# Fitting a nanobody to a bacterial Hpt domain

How can a binder cover oily side chains on a helical surface while also satisfying the polar groups scattered among them? That is the chemical problem posed by this site on an Hpt domain-containing protein from Flavobacteriaceae. All structures and binding effects described here are predicted by computation rather than measured.

Target sequence: MVKNDCFSSEIVDLSFLNEHLSFDMEQYSQMISLFLDQSKEKMVELKENVENEDFPAIKATAHFLKSSFTIMGLKSNYLLVEMETESLNGKDIEKINDLFDRVEDNYSKSIDEYKKILAAI

Starting nanobody sequence: QVQLVESGGGLVQAGGSLRLSCTASGRTDNIIAIAWFRQAPGKERDRVSAILLPFDFTWYHDSVKGRFTISRDNAKNTVYLQMNSLKPEDTAVYYCAAIDGPDLDPYGPYRYWGQGTQVTVSS

Co-folded model of the target and the binder:
Amino acid sequence: MVKNDCFSSEIVDLSFLNEHLSFDMEQYSQMISLFLDQSKEKMVELKENVENEDFPAIKATAHFLKSSFTIMGLKSNYLLVEMETESLNGKDIEKINDLFDRVEDNYSKSIDEYKKILAAI
Amino acid sequence: QVQLVESGGGLVQAGGSLRLSCTASGRTDNIIAIAWFRQAPGKERDRVSAILLPFDFTWYHDSVKGRFTISRDNAKNTVYLQMNSLKPEDTAVYYCAAIDGPDLDPYGPYRYWGQGTQVTVSS
């Protein structure tokens, strides 16, 4: 069926989870679709939280997205770790805005990669 | 470090129900999946169900689909396996296991395991 190498790119890497979780192609399709639906809503939420300088909400939403990016193989999850940490400690809104812009850029590119994966299965 | 403790096992007649609990403690904020495995005497350990966090994607082995339901209570750091319409074939030691992110281990994704809880289904 679909080979492991179609699950890996410079931005998205599902090969590790594919080898160890052994979902079939329909399960992967459902998982990717659920991720894209929920992450779209959470990215909008995170943007609003940053605009409002709502640090507790930034922490909670960044944590959700960090976990989602990790299971889905997005390599930019470290930016969300930094956002979560900054929202608790330094609360430097300029730094948080920079981190968010970088997360948003990577997320937008990853949508294209996930759509390619969905088309191949 | 994460510790997992299972509970809820026991003896039940065929057709009955049990609910297993897996309570996590320690540094649980990086857990990205919890799965239930089972192992009958002389058999390999098989994955029965899993839940991927935080978006709660659930998976079931075909042998339990429609009978077992995995769910979680985030406030209690607890994952449940509701087991209905139990059959003698479901008799096994049941284990919960967790995948810890973001530093996935290339030698195996399930880094933490509970000690297991016995489920016995009599005919």

Numbering runs sequentially along each chain and follows no antibody scheme. Each variant is built from and compared with the baseline, the best design so far. CDR1, CDR2 and CDR3 are the nanobody's binding loops, and all replacements are in the nanobody.

## Variant 1: Ala33→Leu

Problem: What does a larger aliphatic side chain do in CDR1?

Solution: It is predicted to improve binding and becomes the baseline. Ala33 has no steady contact, whereas leucine reaches target Phe16, as binder Ile32 now does too. Covering this aromatic ring probably explains the gain.

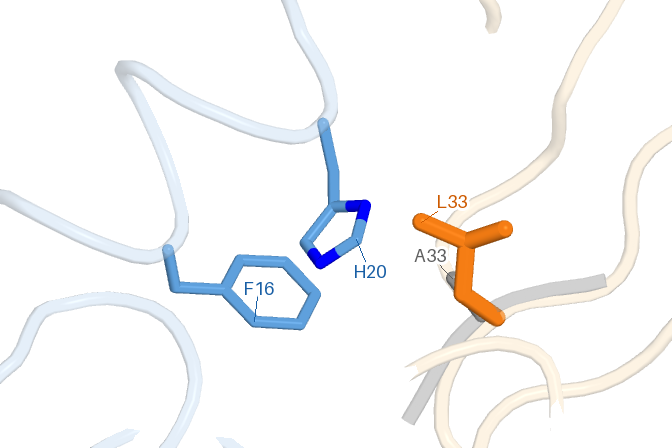
Ala33→Leu near Phe16 and His20, with the old side chain gray, the new one orange and target residues blue. Dashes in these pictures mark polar contacts in a single prediction; the text follows the consensus of the predictions, so the two can differ.

## Variant 2: Leu104→Ile

Problem: Does side-chain branching matter at this CDR3 position?

Solution: Predicted binding is essentially unchanged, so the baseline stays. Neither isomer touches the target steadily in this comparison, which may explain the indifference.

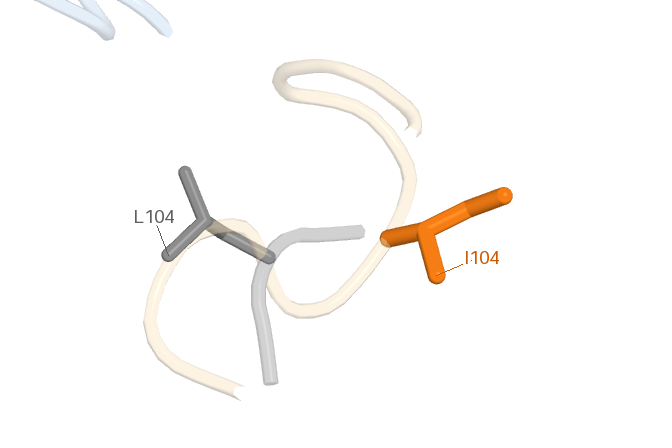
Leu104→Ile, with the old binder overlaid on the new pose and no target residue close enough to draw.

## Variant 3: Phe57→Tyr + Gly101→Asn

Problem: What follows from adding polar groups to CDR2 and CDR3?

Solution: The variant is predicted to bind more tightly, and both replacements carry forward. Tyr57 keeps phenylalanine's packing on target Met31 and Leu34, exchanges Gln27 for Phe23, and hydrogen-bonds to Gln30. Asn101 packs against and hydrogen-bonds to target Thr70, which glycine only grazes. Either replacement could be responsible.

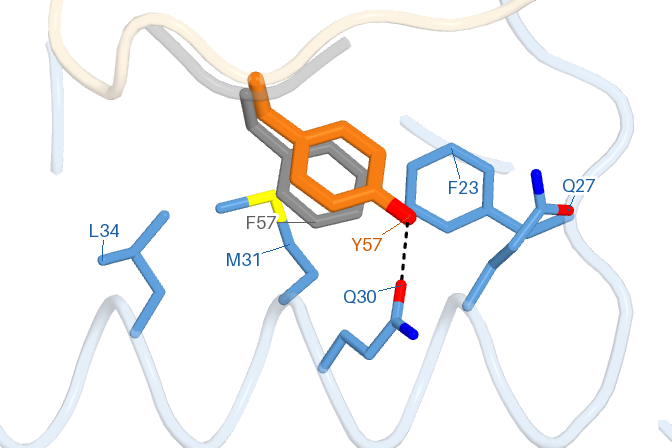
Phe57→Tyr beside target Phe23, Gln27, Gln30, Met31 and Leu34.

## Variant 4: Leu33→Pro + Leu104→Phe + Gly108→Ser

Problem: How does proline in CDR1 fare alongside larger CDR3 residues?

Solution: The predicted effect is strongly negative, and the baseline stands. Pro33 nearly loses target Phe16, and binder Ile32 releases it. Phe104 shifts from target Asn77 and Tyr78 to Phe16 and Thr70, while Ser108 loses glycine's faint contact with His20. Disturbed CDR1 packing is a plausible cause, though not an isolated one.

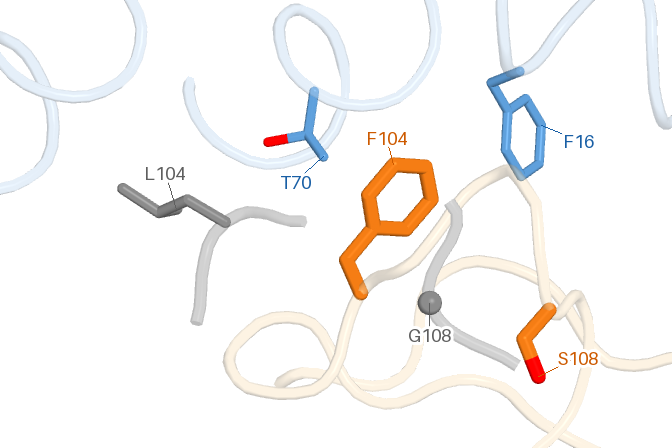
Leu104→Phe and Gly108→Ser with target Phe16 and Thr70, the old binder overlaid on the new pose.

## Variant 5: Tyr57→Phe + Tyr107→Phe

Problem: What happens when CDR2 and CDR3 each lose a hydroxyl?

Solution: This is expected to reduce affinity, so both tyrosines stay. Phe57 still packs but cannot hydrogen-bond to target Gln30. Phe107 trades glancing contacts with target Ser15 and Glu19 for packing on Phe16 and Thr70. Together with variant 3, this suggests that Tyr57's hydroxyl helps, although neither comparison isolates it.

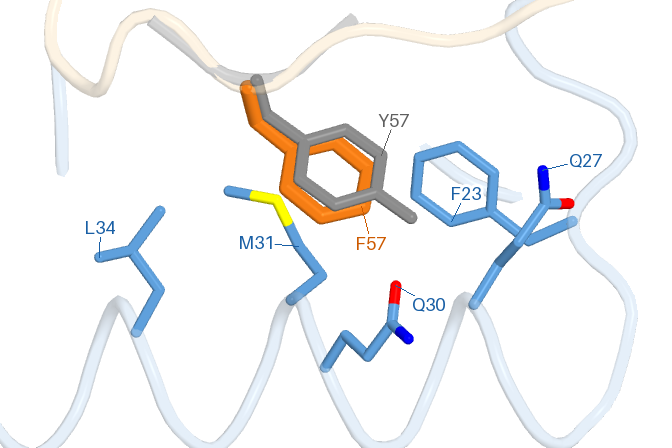
Tyr57→Phe beside target Phe23, Gln30, Met31 and Leu34.

## Variant 6: Ala50→Ile + Phe55→Leu + Trp59→Phe

Problem: How does redistributing hydrophobic bulk across CDR2 work out?

Solution: By the model, the variant is less likely to bind, and it is dropped. Ile50 packs on target Leu21, which alanine hardly reaches, while Phe59 keeps Phe23 but leaves Leu21 and Ser22 for Gln27 and Met31. Phe55 sits among target Met31, Leu34, Phe35, Gln38, Ser68, Ile71 and Met72, but Leu55 retains only Gln38. Vacating this largely hydrophobic pocket may be the main cost.

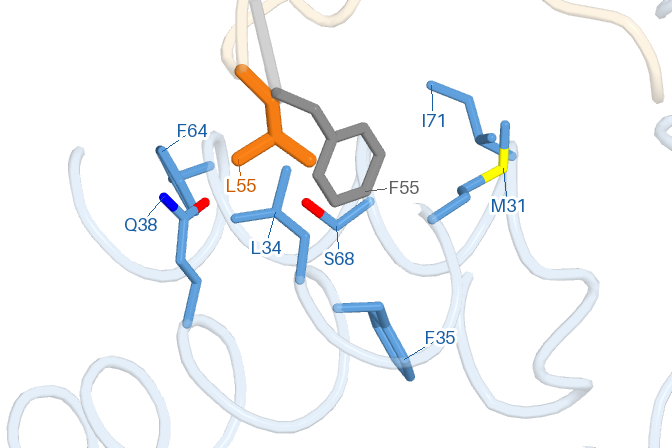
Phe55→Leu among target Met31, Leu34, Phe35, Gln38 and Ile71.

## Variant 7: Ile32→Met + Leu52→Val + Leu104→His

Problem: What comes of reshaping an aliphatic residue in each loop?

Solution: The changes are predicted to impair binding and are discarded. Met32 gains target Thr70 but loses Phe16. The shorter Val52 keeps target Ile71 but misses Leu21 and Met31, and His104 leaves Asn77 and Tyr78. Thinner hydrophobic coverage could account for the result.

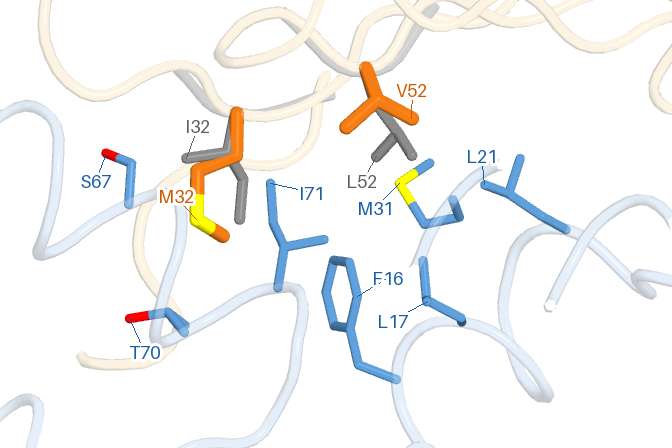
Leu52→Val and Ile32→Met with target Phe16, Leu21, Met31, Thr70 and Ile71.

## Variant 8: Ile99→Val + Pro102→Glu + Tyr107→Asn

Problem: How does a more polar CDR3 perform?

Solution: It is expected to enhance affinity, making this the new baseline. Val99 keeps target Phe16 but releases His20, where binder Tyr110 now packs. Asn107 hydrogen-bonds to target Ser15, which tyrosine only brushes. Position 102 has no steady contact before or after. The credit cannot be divided among the replacements.

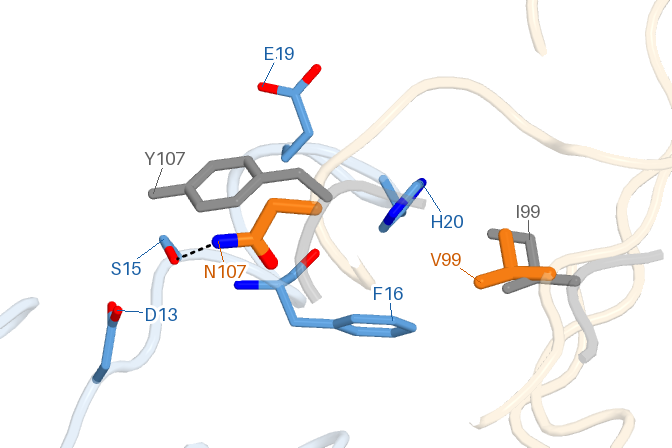
Tyr107→Asn and Ile99→Val near target Ser15, Phe16, Glu19 and His20.

## Variant 9: Tyr57→His

Problem: What does a smaller, more polar ring do in CDR2?

Solution: The variant is predicted to bind much more weakly, so Tyr57 stays. Histidine keeps target Met31 but loses both the Phe23 packing and the Gln30 hydrogen bond. It seems too short and too polar to do tyrosine's combined job.

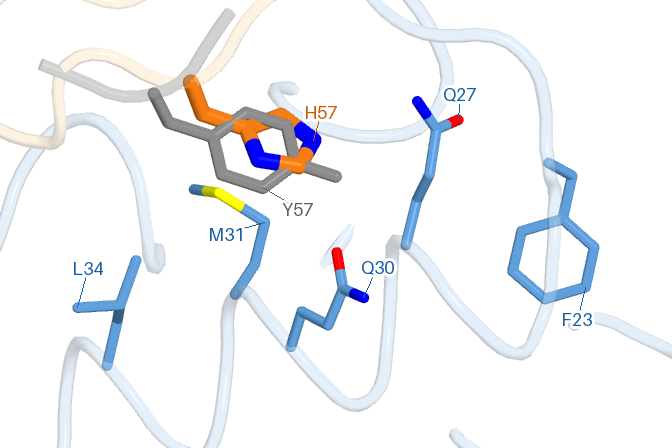
Tyr57→His beside target Phe23, Gln30 and Met31.

## Variant 10: Asn101→Tyr

Problem: How does an aromatic ring suit this CDR3 position?

Solution: It is predicted to impair binding severely and is not kept. Tyrosine preserves asparagine's packing on target Thr70 and even adds a hydrogen bond to Lys66. However, binder Pro106 loses target Phe16 and His20, and binder Pro54 loses Phe64. The bulky ring may displace the loops, costing more than it gains locally.

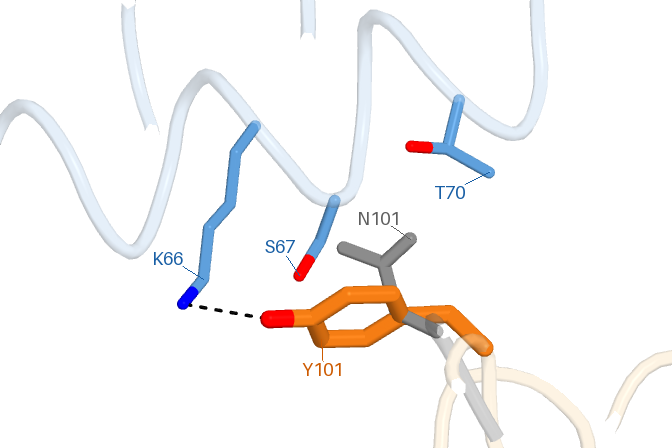
Asn101→Tyr near target Lys66, Ser67 and Thr70.

## Variant 11: Leu52→Arg

Problem: What is the effect of a positive charge at this CDR2 position?

Solution: The variant is far less likely to bind, by the model, and Leu52 remains. Leucine packs among target Leu21, Met31 and Ile71. With arginine, no reliable pose emerges, so its contacts are unknown. Burying a charge among these oily side chains would presumably be costly.

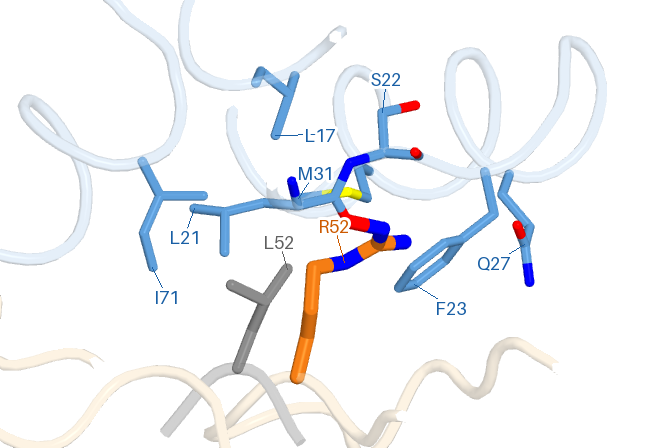
Leu52→Arg with target Leu21, Phe23, Met31 and Ile71.

## Variant 12: Leu33→Phe + Phe55→Leu + Pro106→Thr

Problem: What if CDR1 gains a ring while CDR2 and CDR3 each lose one?

Solution: Affinity is expected to fall sharply, and the baseline holds. Phe33 moves from target Phe16 and His20 to Leu21. Leu55 touches only Phe35 and Met72 in the target pocket. Thr106 loses proline's contacts with target Phe16, His20 and Thr70. Any of these losses could contribute.

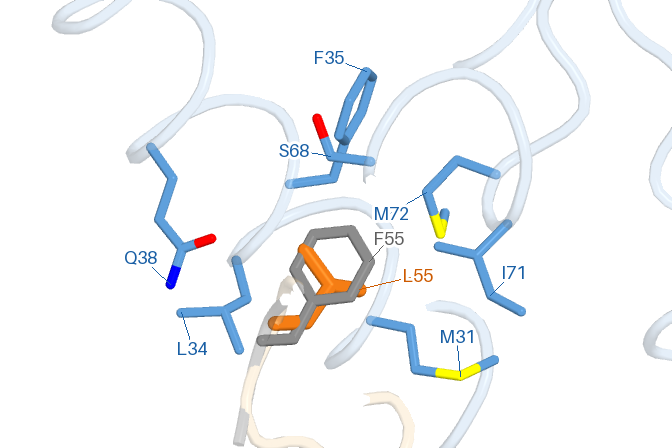
Phe55→Leu among target Met31, Leu34, Phe35, Ile71 and Met72.

## Variant 13: Asp29→Glu + Asn30→Ser + Asn107→His

Problem: What do polar exchanges in CDR1 and CDR3 accomplish?

Solution: The predicted effect is about neutral, so none carries forward. Glu29 keeps aspartate's backbone hydrogen bond to target His63 and adds packing there, while Ser30 loses faint contacts with His63 and Lys66. His107 hydrogen-bonds to target Glu19 as well as Ser15. These extra contacts bring no evident net gain.

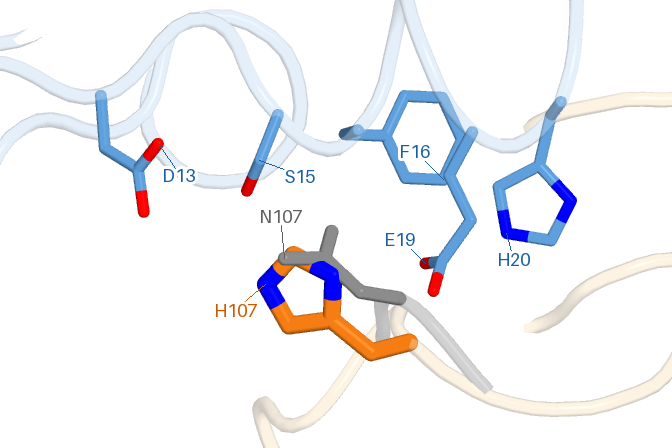
Asn107→His near target Ser15, Phe16 and Glu19.

## Variant 14: Asn107→Ser

Problem: What does shortening this polar CDR3 side chain do?

Solution: The variant is about as likely to bind, by the model, and Asn107 stays. Serine loses the hydrogen bond to target Ser15 and only skims Ser15, Glu19 and His20. That bond appears dispensable, perhaps because water can substitute for it.

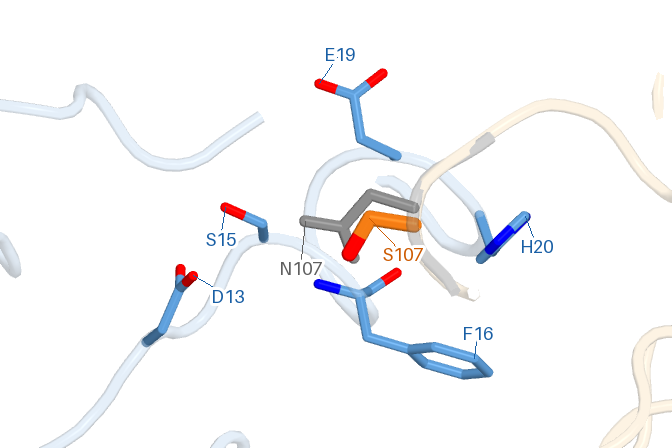
Asn107→Ser near target Ser15, Glu19 and His20.

## Variant 15: Phe55→Ile + Trp59→Gln

Problem: How do non-aromatic residues fare at these CDR2 positions?

Solution: They are predicted to impair binding greatly and are dropped. Ile55 retains only Leu34 of the target pocket. Gln59 hydrogen-bonds to the backbone of target Ser22 instead of Leu21 and gives up tryptophan's packing on Leu21 and Phe23. Lost aromatic surface at either position is a likely explanation.

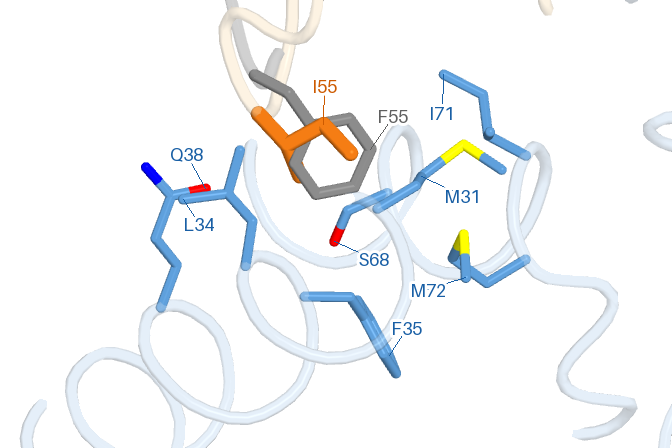
Phe55→Ile among target Met31, Leu34, Phe35, Ile71 and Met72.

## Variant 16: Pro106→Leu

Problem: What changes when CDR3 loses this rigid ring?

Solution: Predicted binding hardly changes, and the baseline keeps proline. Leucine reproduces the packing on target Phe16 and Thr70 and the backbone hydrogen bond to His20. Hydrophobic contact may matter more here than rigidity.

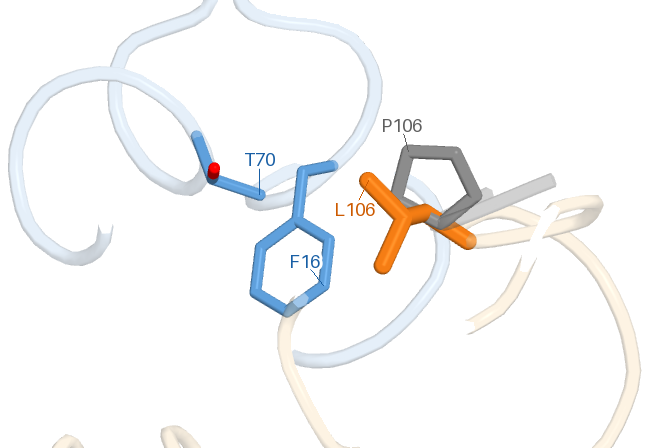
Pro106→Leu against target Phe16 and Thr70.

## Variant 17: Tyr110→Leu

Problem: How does an aliphatic side chain compare with tyrosine late in CDR3?

Solution: The predicted effect is positive, and the replacement is kept. Leucine still packs on target His20 but loses tyrosine's hydrogen bond to that residue's backbone. Binder Ile32 gains target Thr70, while other contacts lapse. The contacts do not clearly explain the improvement.

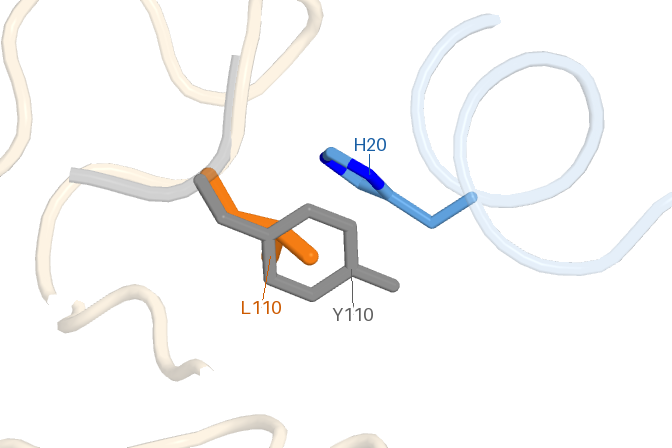
Tyr110→Leu beside target His20.

## The resulting design

Variant 17 is the best overall and is predicted to bind much more tightly than the starting nanobody, with a confidently modelled interface. It carries Ala33→Leu + Phe57→Tyr + Ile99→Val + Gly101→Asn + Pro102→Glu + Tyr107→Asn + Tyr110→Leu.

Final sequence: QVQLVESGGGLVQAGGSLRLSCTASGRTDNIILIAWFRQAPGKERDRVSAILLPFDYTWYHDSVKGRFTISRDNAKNTVYLQMNSLKPEDTAVYYCAAVDNEDLDPNGPLRYWGQGTQVTVSS

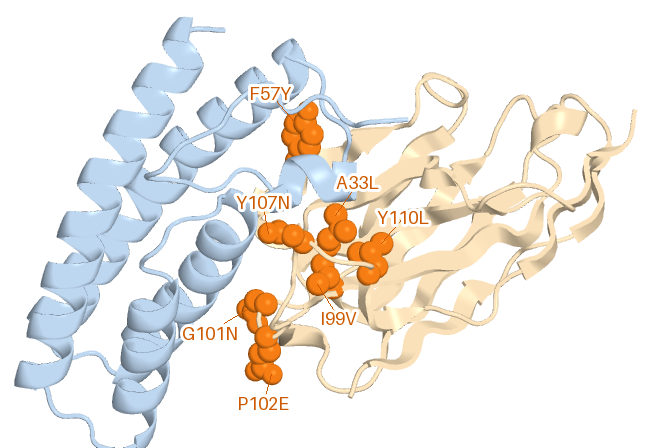
The final complex, with the target pale blue, the binder pale orange and side chains that differ from the start as orange spheres.

## What this target wants from a binder

The predictions favor a hydrophobic, aromatic CDR2. Binder Phe55 fills the pocket around target Phe35 and Met72, Leu52 meets Leu21 and Ile71, and Trp59 covers Leu21 and Phe23. Tyr57 combines ring packing with a hydrogen bond to target Gln30.

Around target Phe16 and His20, they favor aliphatic side chains: binder Ile32, Leu33, Val99, Leu110, and proline or leucine at 106. Binder position 101 suits a compact residue such as asparagine, while 107 tolerates several polar ones.

The predictions argue against arginine at binder position 52, histidine at 57 and tyrosine at 101. They also disfavor replacing Phe55 or Trp59, though those changes appear only in combinations. Above all, they favor preserving hydrophobic packing over adding hydrogen bonds at its expense.